Shaping a nanobody against an ApeI dehydratase-like protein

Our target was an ApeI dehydratase-like domain-containing protein from Desulfobulbaceae: MTLRHTVSSLATNMVGKICIPEDSPWFNGHFPDEPIFPGIAQIELACDLIADELQVPLQLIRLSRVKFKKIVRPGEILDIRATCGNKENSYTFTIMSEGRETCSGMIILQPSTTTSQSP

The starting binder was this nanobody: QVQLQESGGGLVQPGGSLTLSCAASGYTRSILLMGWFRQAPGKENEGVAAIFGFTGFATYADSVKGRFTISRDNAKDTVYLRMNSLKPEDTAIYYCASLNRSTEEVVGPDYWGQGTQVTVSS

Backbone model:
């Protein structure tokens, strides 16, 4: 039996834990203002979790119903969960830190067209 | 296990333009974020611009906003830094860098290119 069968039955939960170090040069305040982990970076982590689970190239098509509920700083441990949504290529995600939701929403990630059409 | 190769540096007059490129190779799926840092003589390394892989959101240092534009070609795993209206204070070694995922709970190591010199000479 090939691995393609297992891909069609992908888990209802994709989970990961990620922490951006406090001394990260990306989020330590070098780019202006206070050292915060921006909401857009949280969305990026959710996309990365899904792409890592599926092991295929994906591209972000749409975001919807995104909510940011807690400011996240470098050093916090983020628990990321995603599940397949009702529509093809649709996923819902929730990010938790210290038992509180920081971000949630819905993502449409489409397999990238792998058009490396070699001769 | 990511290699970054910069190109496009050089000498330019004040007010001129340059475009830097950075091509990533190796296990590029681990890349969360790519961007540029610079180090001028006698100064600390500073962030210049960064761009996210999925969202395409870009961030910039205040000193370059409105003059520099970062973009990413995901098909080629390459980022570009278009630098317009260059000033002598933009003179520095520019390093491409990536923020990567690790198998640990902490996001993995940053990878750095070897740097490319940009000189803005009056």
């Amino acid at each position: 039996m090939t691995l393609r069968h297992t891909v069609s039955s992908l888990a209802t939960n994709m989970v990961g834990k990620i922490c951006i170090p406090e001394d990260s040069p990306w989020f330590n305040g070098h780019f202006p203002d206070e050292p915060i982990f921006p909401g857009i970076a949280q969305i990026e982590l959710a996309c990365d979790l899904i792409a890592d689970e599926l092991q295929v190239p994906l591209q972000l098509i749409r975001l919807s119903r995104v909510k940011f509920k807690k400011i996240v700083r470098p050093g916090e441990i983020l628990d990321i969960r995603a599940t397949c949504g009702n529509k093809e290529n649709s996923y819902t995600f929730t990010i938790m830190s210290e038992g509180r939701e920081t971000c949630s929403g819905m993502i449409i990630l489409q397999p990238s067209t792998t058009t490396s059409q070699s001769p | 296990q990511v290699q970054l190769q910069e190109s496009g540096g050089g000498l330019v007059q004040p007010g001129g333009s340059l475009t830097l490129s950075c091509a990533a190779s190796g296990y590029t799926r681990s890349i969360l974020l790519m961007g540029w840092f610079r180090q001028a003589p006698g100064k600390e390394n500073e962030g210049v611009a960064a761009i996210f892989g999925f969202t395409g959101f870009a961030t910039y240092a205040d000193s370059v906003k409105g003059r520099f534009t970062i973009s990413r070609d995901n098909a080629k795993d390459t980022v570009y830094l278009r630098m317009n209206s260059l000033k002598p204070e933009d003179t520095a070694i520019y390093y491409c860098a990536s923020l990567n995922r690790s198998t640990e709970e902490v996001v993995g190591p940053d990878y750095w290119g070897q740097g490319t010199q940009v000189t803005v000479s009056s």

Residues are numbered sequentially along each chain, without an antibody scheme. At the outset, the binder's CDR2 lay along a target helix running from I40 to D52, several binder side chains surrounded W26 in a target loop, and CDR3 reached the backbone of target C19. All structures and outcomes here were computed, and no affinity was measured. Each trial modified the best design so far, which we call the parent.

In trial 1, introducing L33R and F52L gave a predicted affinity that was severely compromised. In CDR1, L33 had rested against target W26, whereas arginine formed a salt bridge with target D48. In CDR2, the smaller L52 kept target A41 and E44 but traded I40 for F27, and the binder shifted. The new charge pair apparently could not repay the disturbed hydrophobic packing.

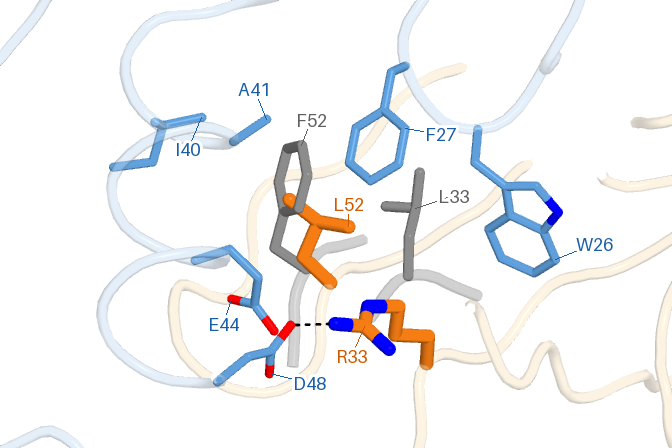
Binder F52L and L33R beside target W26, F27, I40, A41, E44 and D48, with old side chains gray, new ones orange and target residues blue. The close-ups each come from a single predicted structure, whose polar contacts are dashed; some don't hold up in repeat predictions, and the text doesn't count them.

Binding-wise, the L33D and T55W variant of trial 2 was predicted to be badly impaired, and it could not be placed reliably. Aspartate put a charge where leucine had met target W26. T55, in CDR2, had fitted against target I40, I43 and L60 while hydrogen bonding to E44, and tryptophan may be too bulky there.

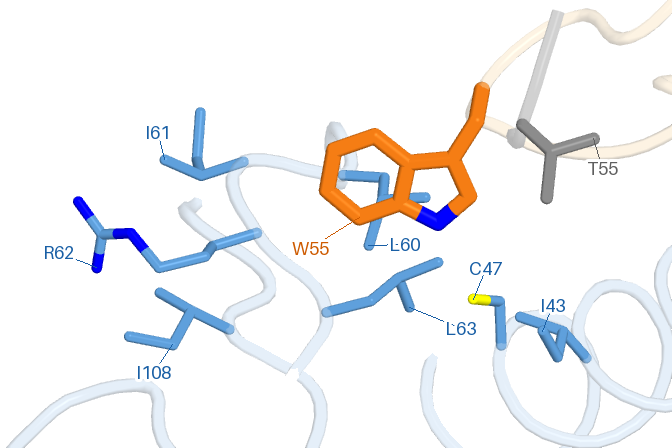
Binder T55W, laid onto the parent's pose, near target I43, C47, L60 and L63.

With F57Y and G108A, in trial 3, predicted binding appeared enhanced. The CDR2 ring at 57 touched target I40 before and after. In CDR3, glycine had made no lasting contact, but A108 met target I18 and formed a backbone hydrogen bond with C19. The pose moved, and binder V106 joined those same residues. Better seating of CDR3 is a plausible explanation, though neither substitution was tested alone. Both were carried forward.

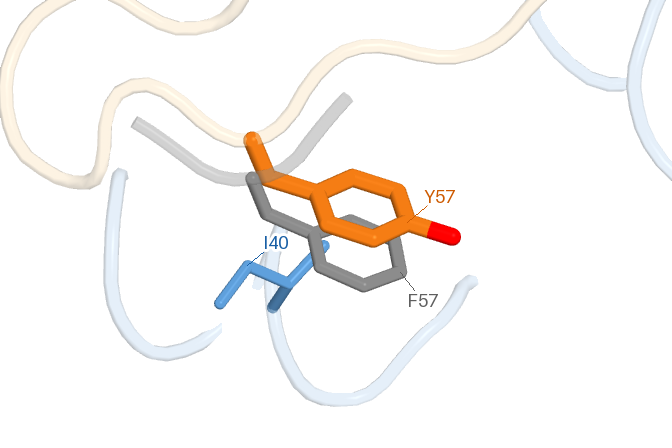
Binder F57Y beside target I40.

The M34Y and L99V form of the binder, trial 4, was predicted to grip the target far less tightly. Position 34 in CDR1 only grazed target W26 either way. In CDR3, L99 had reached target W26 and F27, while the shorter valine reached only W26. The binder shifted and its F37 and A50 lost target F31, suggesting a loosened hold on the aromatic loop.

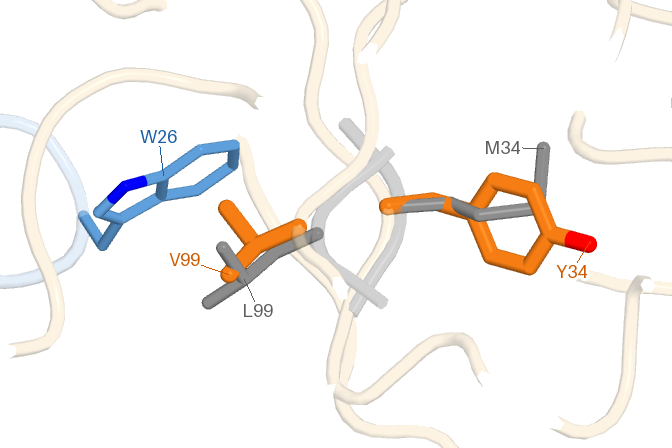
Binder L99V and M34Y near target W26, with the parent laid onto the new pose.

For G35L and T59F, trial 5, the affinity prediction was a steep decline from the parent. L35, in CDR1, now pressed on target W26, and F59, in CDR2, extended from target F31 to E34 and I36. But the pose shifted, and framework F37 lost target P25, W26 and F31. The added bulk seems to have displaced existing packing.

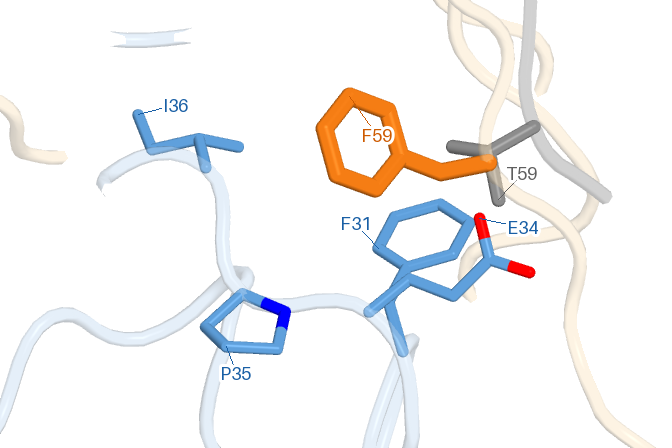
Binder T59F beside target F31, E34, P35 and I36.

Against the target, trial 6's T55D and L99G variant performed far worse than the parent in the prediction, with no dependable binding arrangement. Aspartate would bring a negative charge close to target E44 and its hydrophobic neighbors, while glycine removed the side chain that had met W26 and F27. Either could have been responsible.

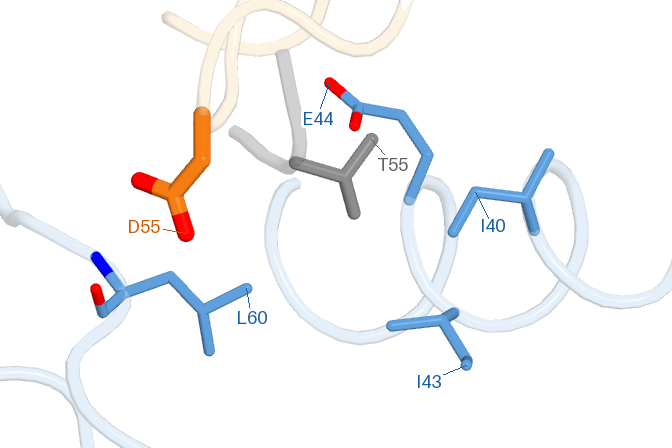
Binder T55D, laid onto the parent's pose, near target I40, I43, E44 and L60.

Trial 7 introduced F52S and A97N, and the computed affinity fell sharply. Serine hydrogen bonded to target E44 but gave up the ring's contacts with I40 and A41. In CDR3, asparagine lost the contact alanine had made with target W26, and the binder moved. Polar groups appear to be poor replacements on these greasy surfaces.

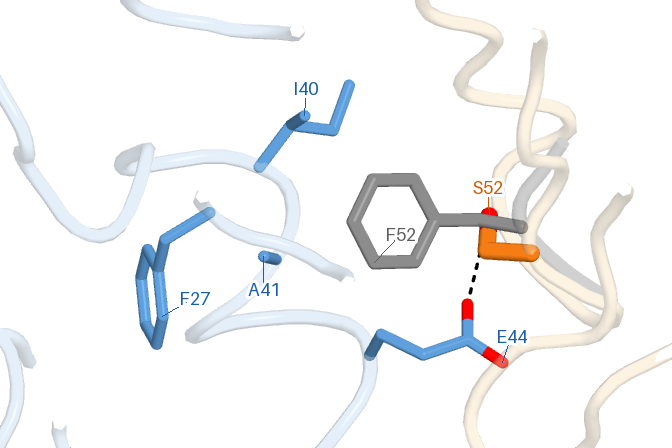
Binder F52S beside target F27, I40, A41 and E44.

In trial 8, the F54K and Y57I variant showed impaired predicted binding. In CDR2, F54 had spread across the target helix to L58 and L109. Lysine gained a salt bridge with target D48 but lost A51 and both leucines, while I57 still touched target I40. Exchanging hydrophobic coverage for charge may have been the cost.

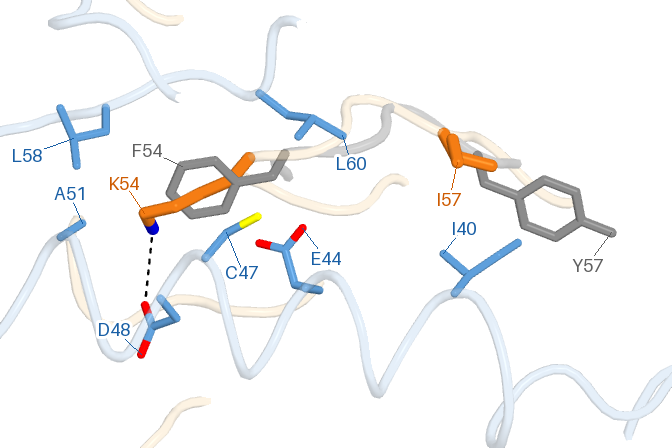
Binder F54K and Y57I near target I40, E44, C47, D48, A51, L58 and L60.

In the presence of F54I and Y57F, trial 9, modelled binding appeared stronger. Isoleucine kept the backbone hydrogen bond to target E44 and lay against C47 and Q59, while the restored F57 stayed on I40. Isoleucine also gave up target A51, L58 and L109, so lost coverage alone cannot explain the lysine result. A compact, uncharged side chain may fit better, but the contacts do not settle it. This became the parent.

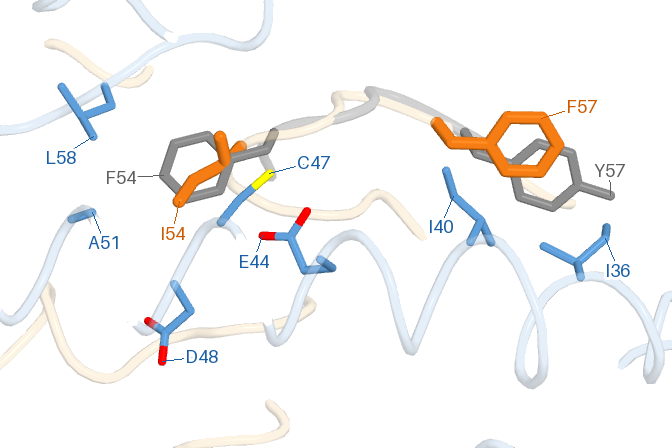
Binder F54I and Y57F near target I36, I40, E44, C47, D48, A51 and L58.

Trial 10's L32N and F52N form was expected to hold the target much more weakly, and no trustworthy pose emerged. L32, in CDR1, had lain against target L45 and D48, and F52 against I40, A41 and E44. Small amides probably could not replace that nonpolar cover over the helix.

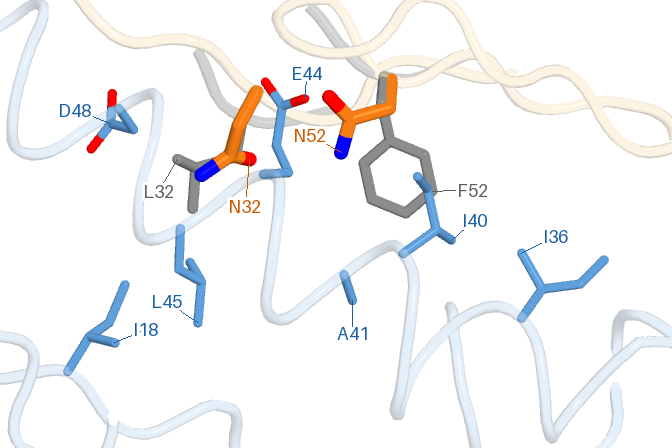
Binder F52N and L32N, laid onto the parent's pose, near target I18, I36, I40, A41, E44, L45 and D48.

For L32H and S98Y, trial 11, computed affinity dropped far below the parent's. Histidine kept target D48 but lost L45. Position 98 in CDR3 still only brushed target W26, yet its neighbor L99 lost target F27. Both the missing leucine and crowding by tyrosine are possible causes.

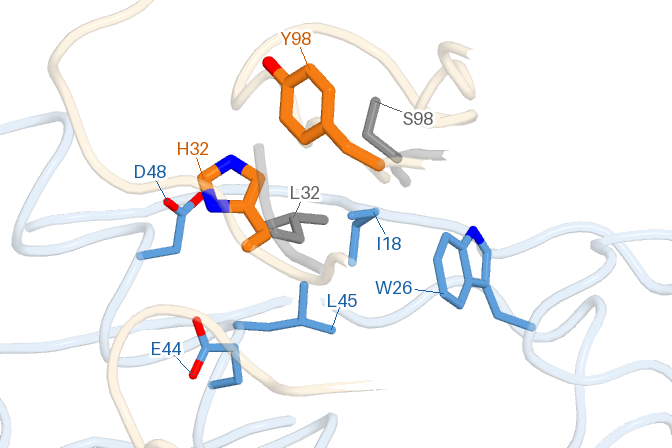
Binder L32H and S98Y near target I18, W26, E44, L45 and D48.

In trial 12, the V106T and V107T variant was predicted to perform far worse than the parent. V106 had touched target K17, I18 and C19, with a backbone hydrogen bond to C19, and threonine kept none of this. T107 retained target P21 and gained I20 and hydrogen bonds to S24 and W26, but the binder shifted. Although threonine is shaped like valine, its hydroxyl may have drawn CDR3 out of position.

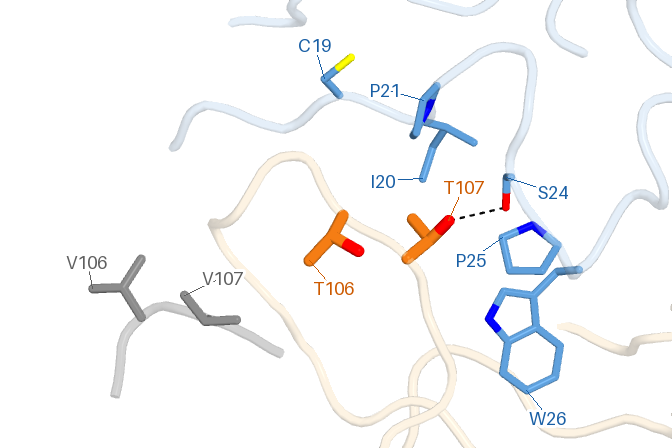
Binder V107T and V106T near target C19, I20, P21, S24, P25 and W26, with the parent laid onto the new pose.

Introduced in trial 13, G53A and D110R left predicted affinity essentially conserved. Position 53 in CDR2 kept its backbone hydrogen bond to target E44. In CDR3, D110 had touched target P25 and hydrogen bonded to W26, whereas arginine formed a salt bridge with D23. The exchange may have roughly balanced, and the parent stayed.

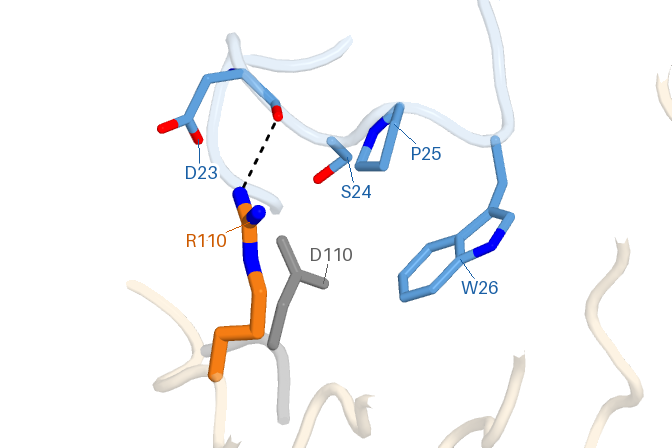
Binder D110R beside target D23, S24, P25 and W26.

Predicted binding of the S98T and A108L variant, trial 14, was about unchanged. Threonine remained at the fringe of target W26, and leucine repeated alanine's contact with I18 and backbone bond to C19. The extra size at 108 offered no evident advantage, and neither substitution was kept.

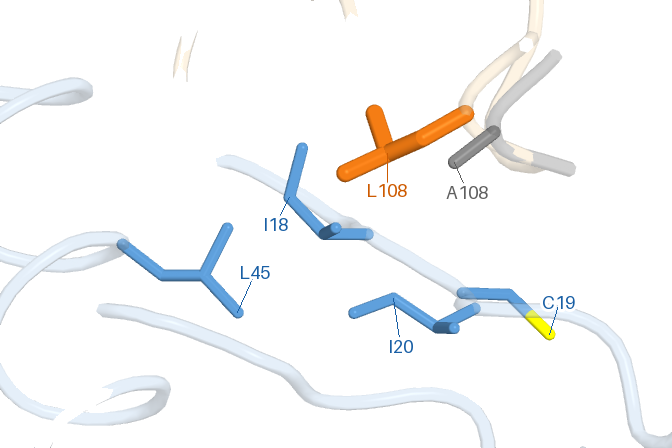
Binder A108L beside target I18, C19, I20 and L45.

With G35Q and R101N, in trial 15, computed binding appeared greatly diminished, and the binder's placement became uncertain. R101, in CDR3, had formed salt bridges with target D48 and D52, which a short, neutral asparagine cannot make. Glutamine also added bulk near target W26, so the loss cannot be assigned to arginine's removal alone.

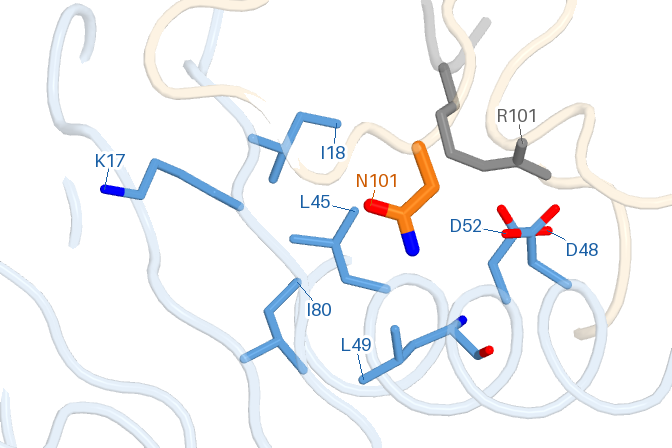
Binder R101N near target K17, I18, L45, D48, L49, D52 and I80.

The T59L and S98R form, trial 16, had a much looser predicted grip. Leucine added target F27 to threonine's contact with F31, while arginine hardly reached W26. The pose shifted, with binder F37 losing target F31 and L99 losing F27. Again, larger residues around this loop may have unseated their neighbors.

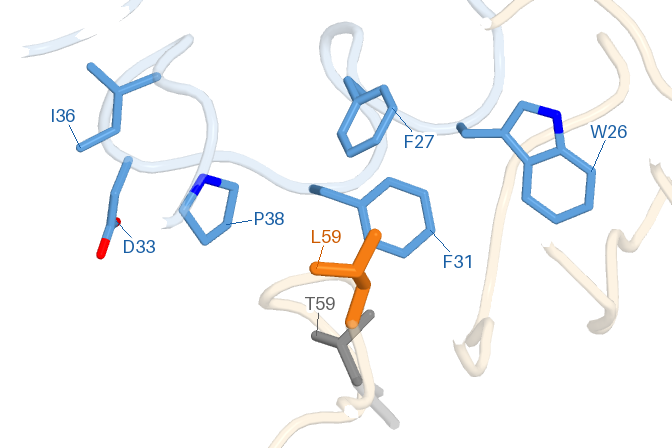
Binder T59L near target W26, F27, F31, D33, I36 and P38.

For G53S and P109K, trial 17, the affinity prediction was an improvement over the parent. Serine preserved the backbone hydrogen bond to target E44, and position 109 in CDR3 made no persistent target contact before or after. The contacts do not explain the gain, although replacing glycine and proline can alter a loop's preferred shape. Both were kept.

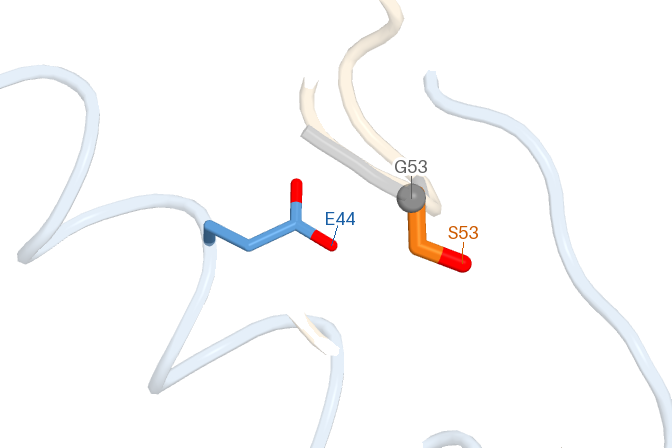
Binder G53S beside target E44.

That made the best design overall, carrying G53S, F54I, G108A and P109K, with a confidently modelled interface and far better predicted binding than the start: QVQLQESGGGLVQPGGSLTLSCAASGYTRSILLMGWFRQAPGKENEGVAAIFSITGFATYADSVKGRFTISRDNAKDTVYLRMNSLKPEDTAIYYCASLNRSTEEVVAKDYWGQGTQVTVSS

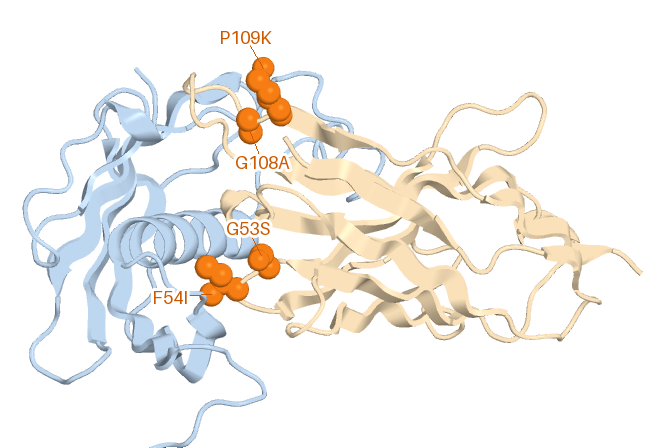
The final complex, with the target pale blue, the binder pale orange and side chains that differ from the start as orange spheres.

So what does this target want? Since substitutions came in pairs, individual preferences remain inferences. Along the target helix, the predictions favor hydrophobic binder residues: leucine at 32, phenylalanine at 52 and 57, and isoleucine at 54. They favor small residues at 53 and 55, where S53 and T55 join I54 in hydrogen bonding to target E44, and a long positive side chain at 101 facing target D48 and D52.

Around target W26, F27 and F31, they favor the binder's existing L33, F37, A50, A97 and L99, with little bulk at 35, 59 and 98. Beside target I18 and C19, they favor V106 and a nonpolar residue at 108, where alanine sufficed, supporting backbone pairing with C19.

The changes to avoid, on these predictions, are making the hydrophobic contacts polar, shortening F52 or L99, and crowding the aromatic loop. New salt bridges and hydrogen bonds brought no predicted gain when they came at the expense of established packing.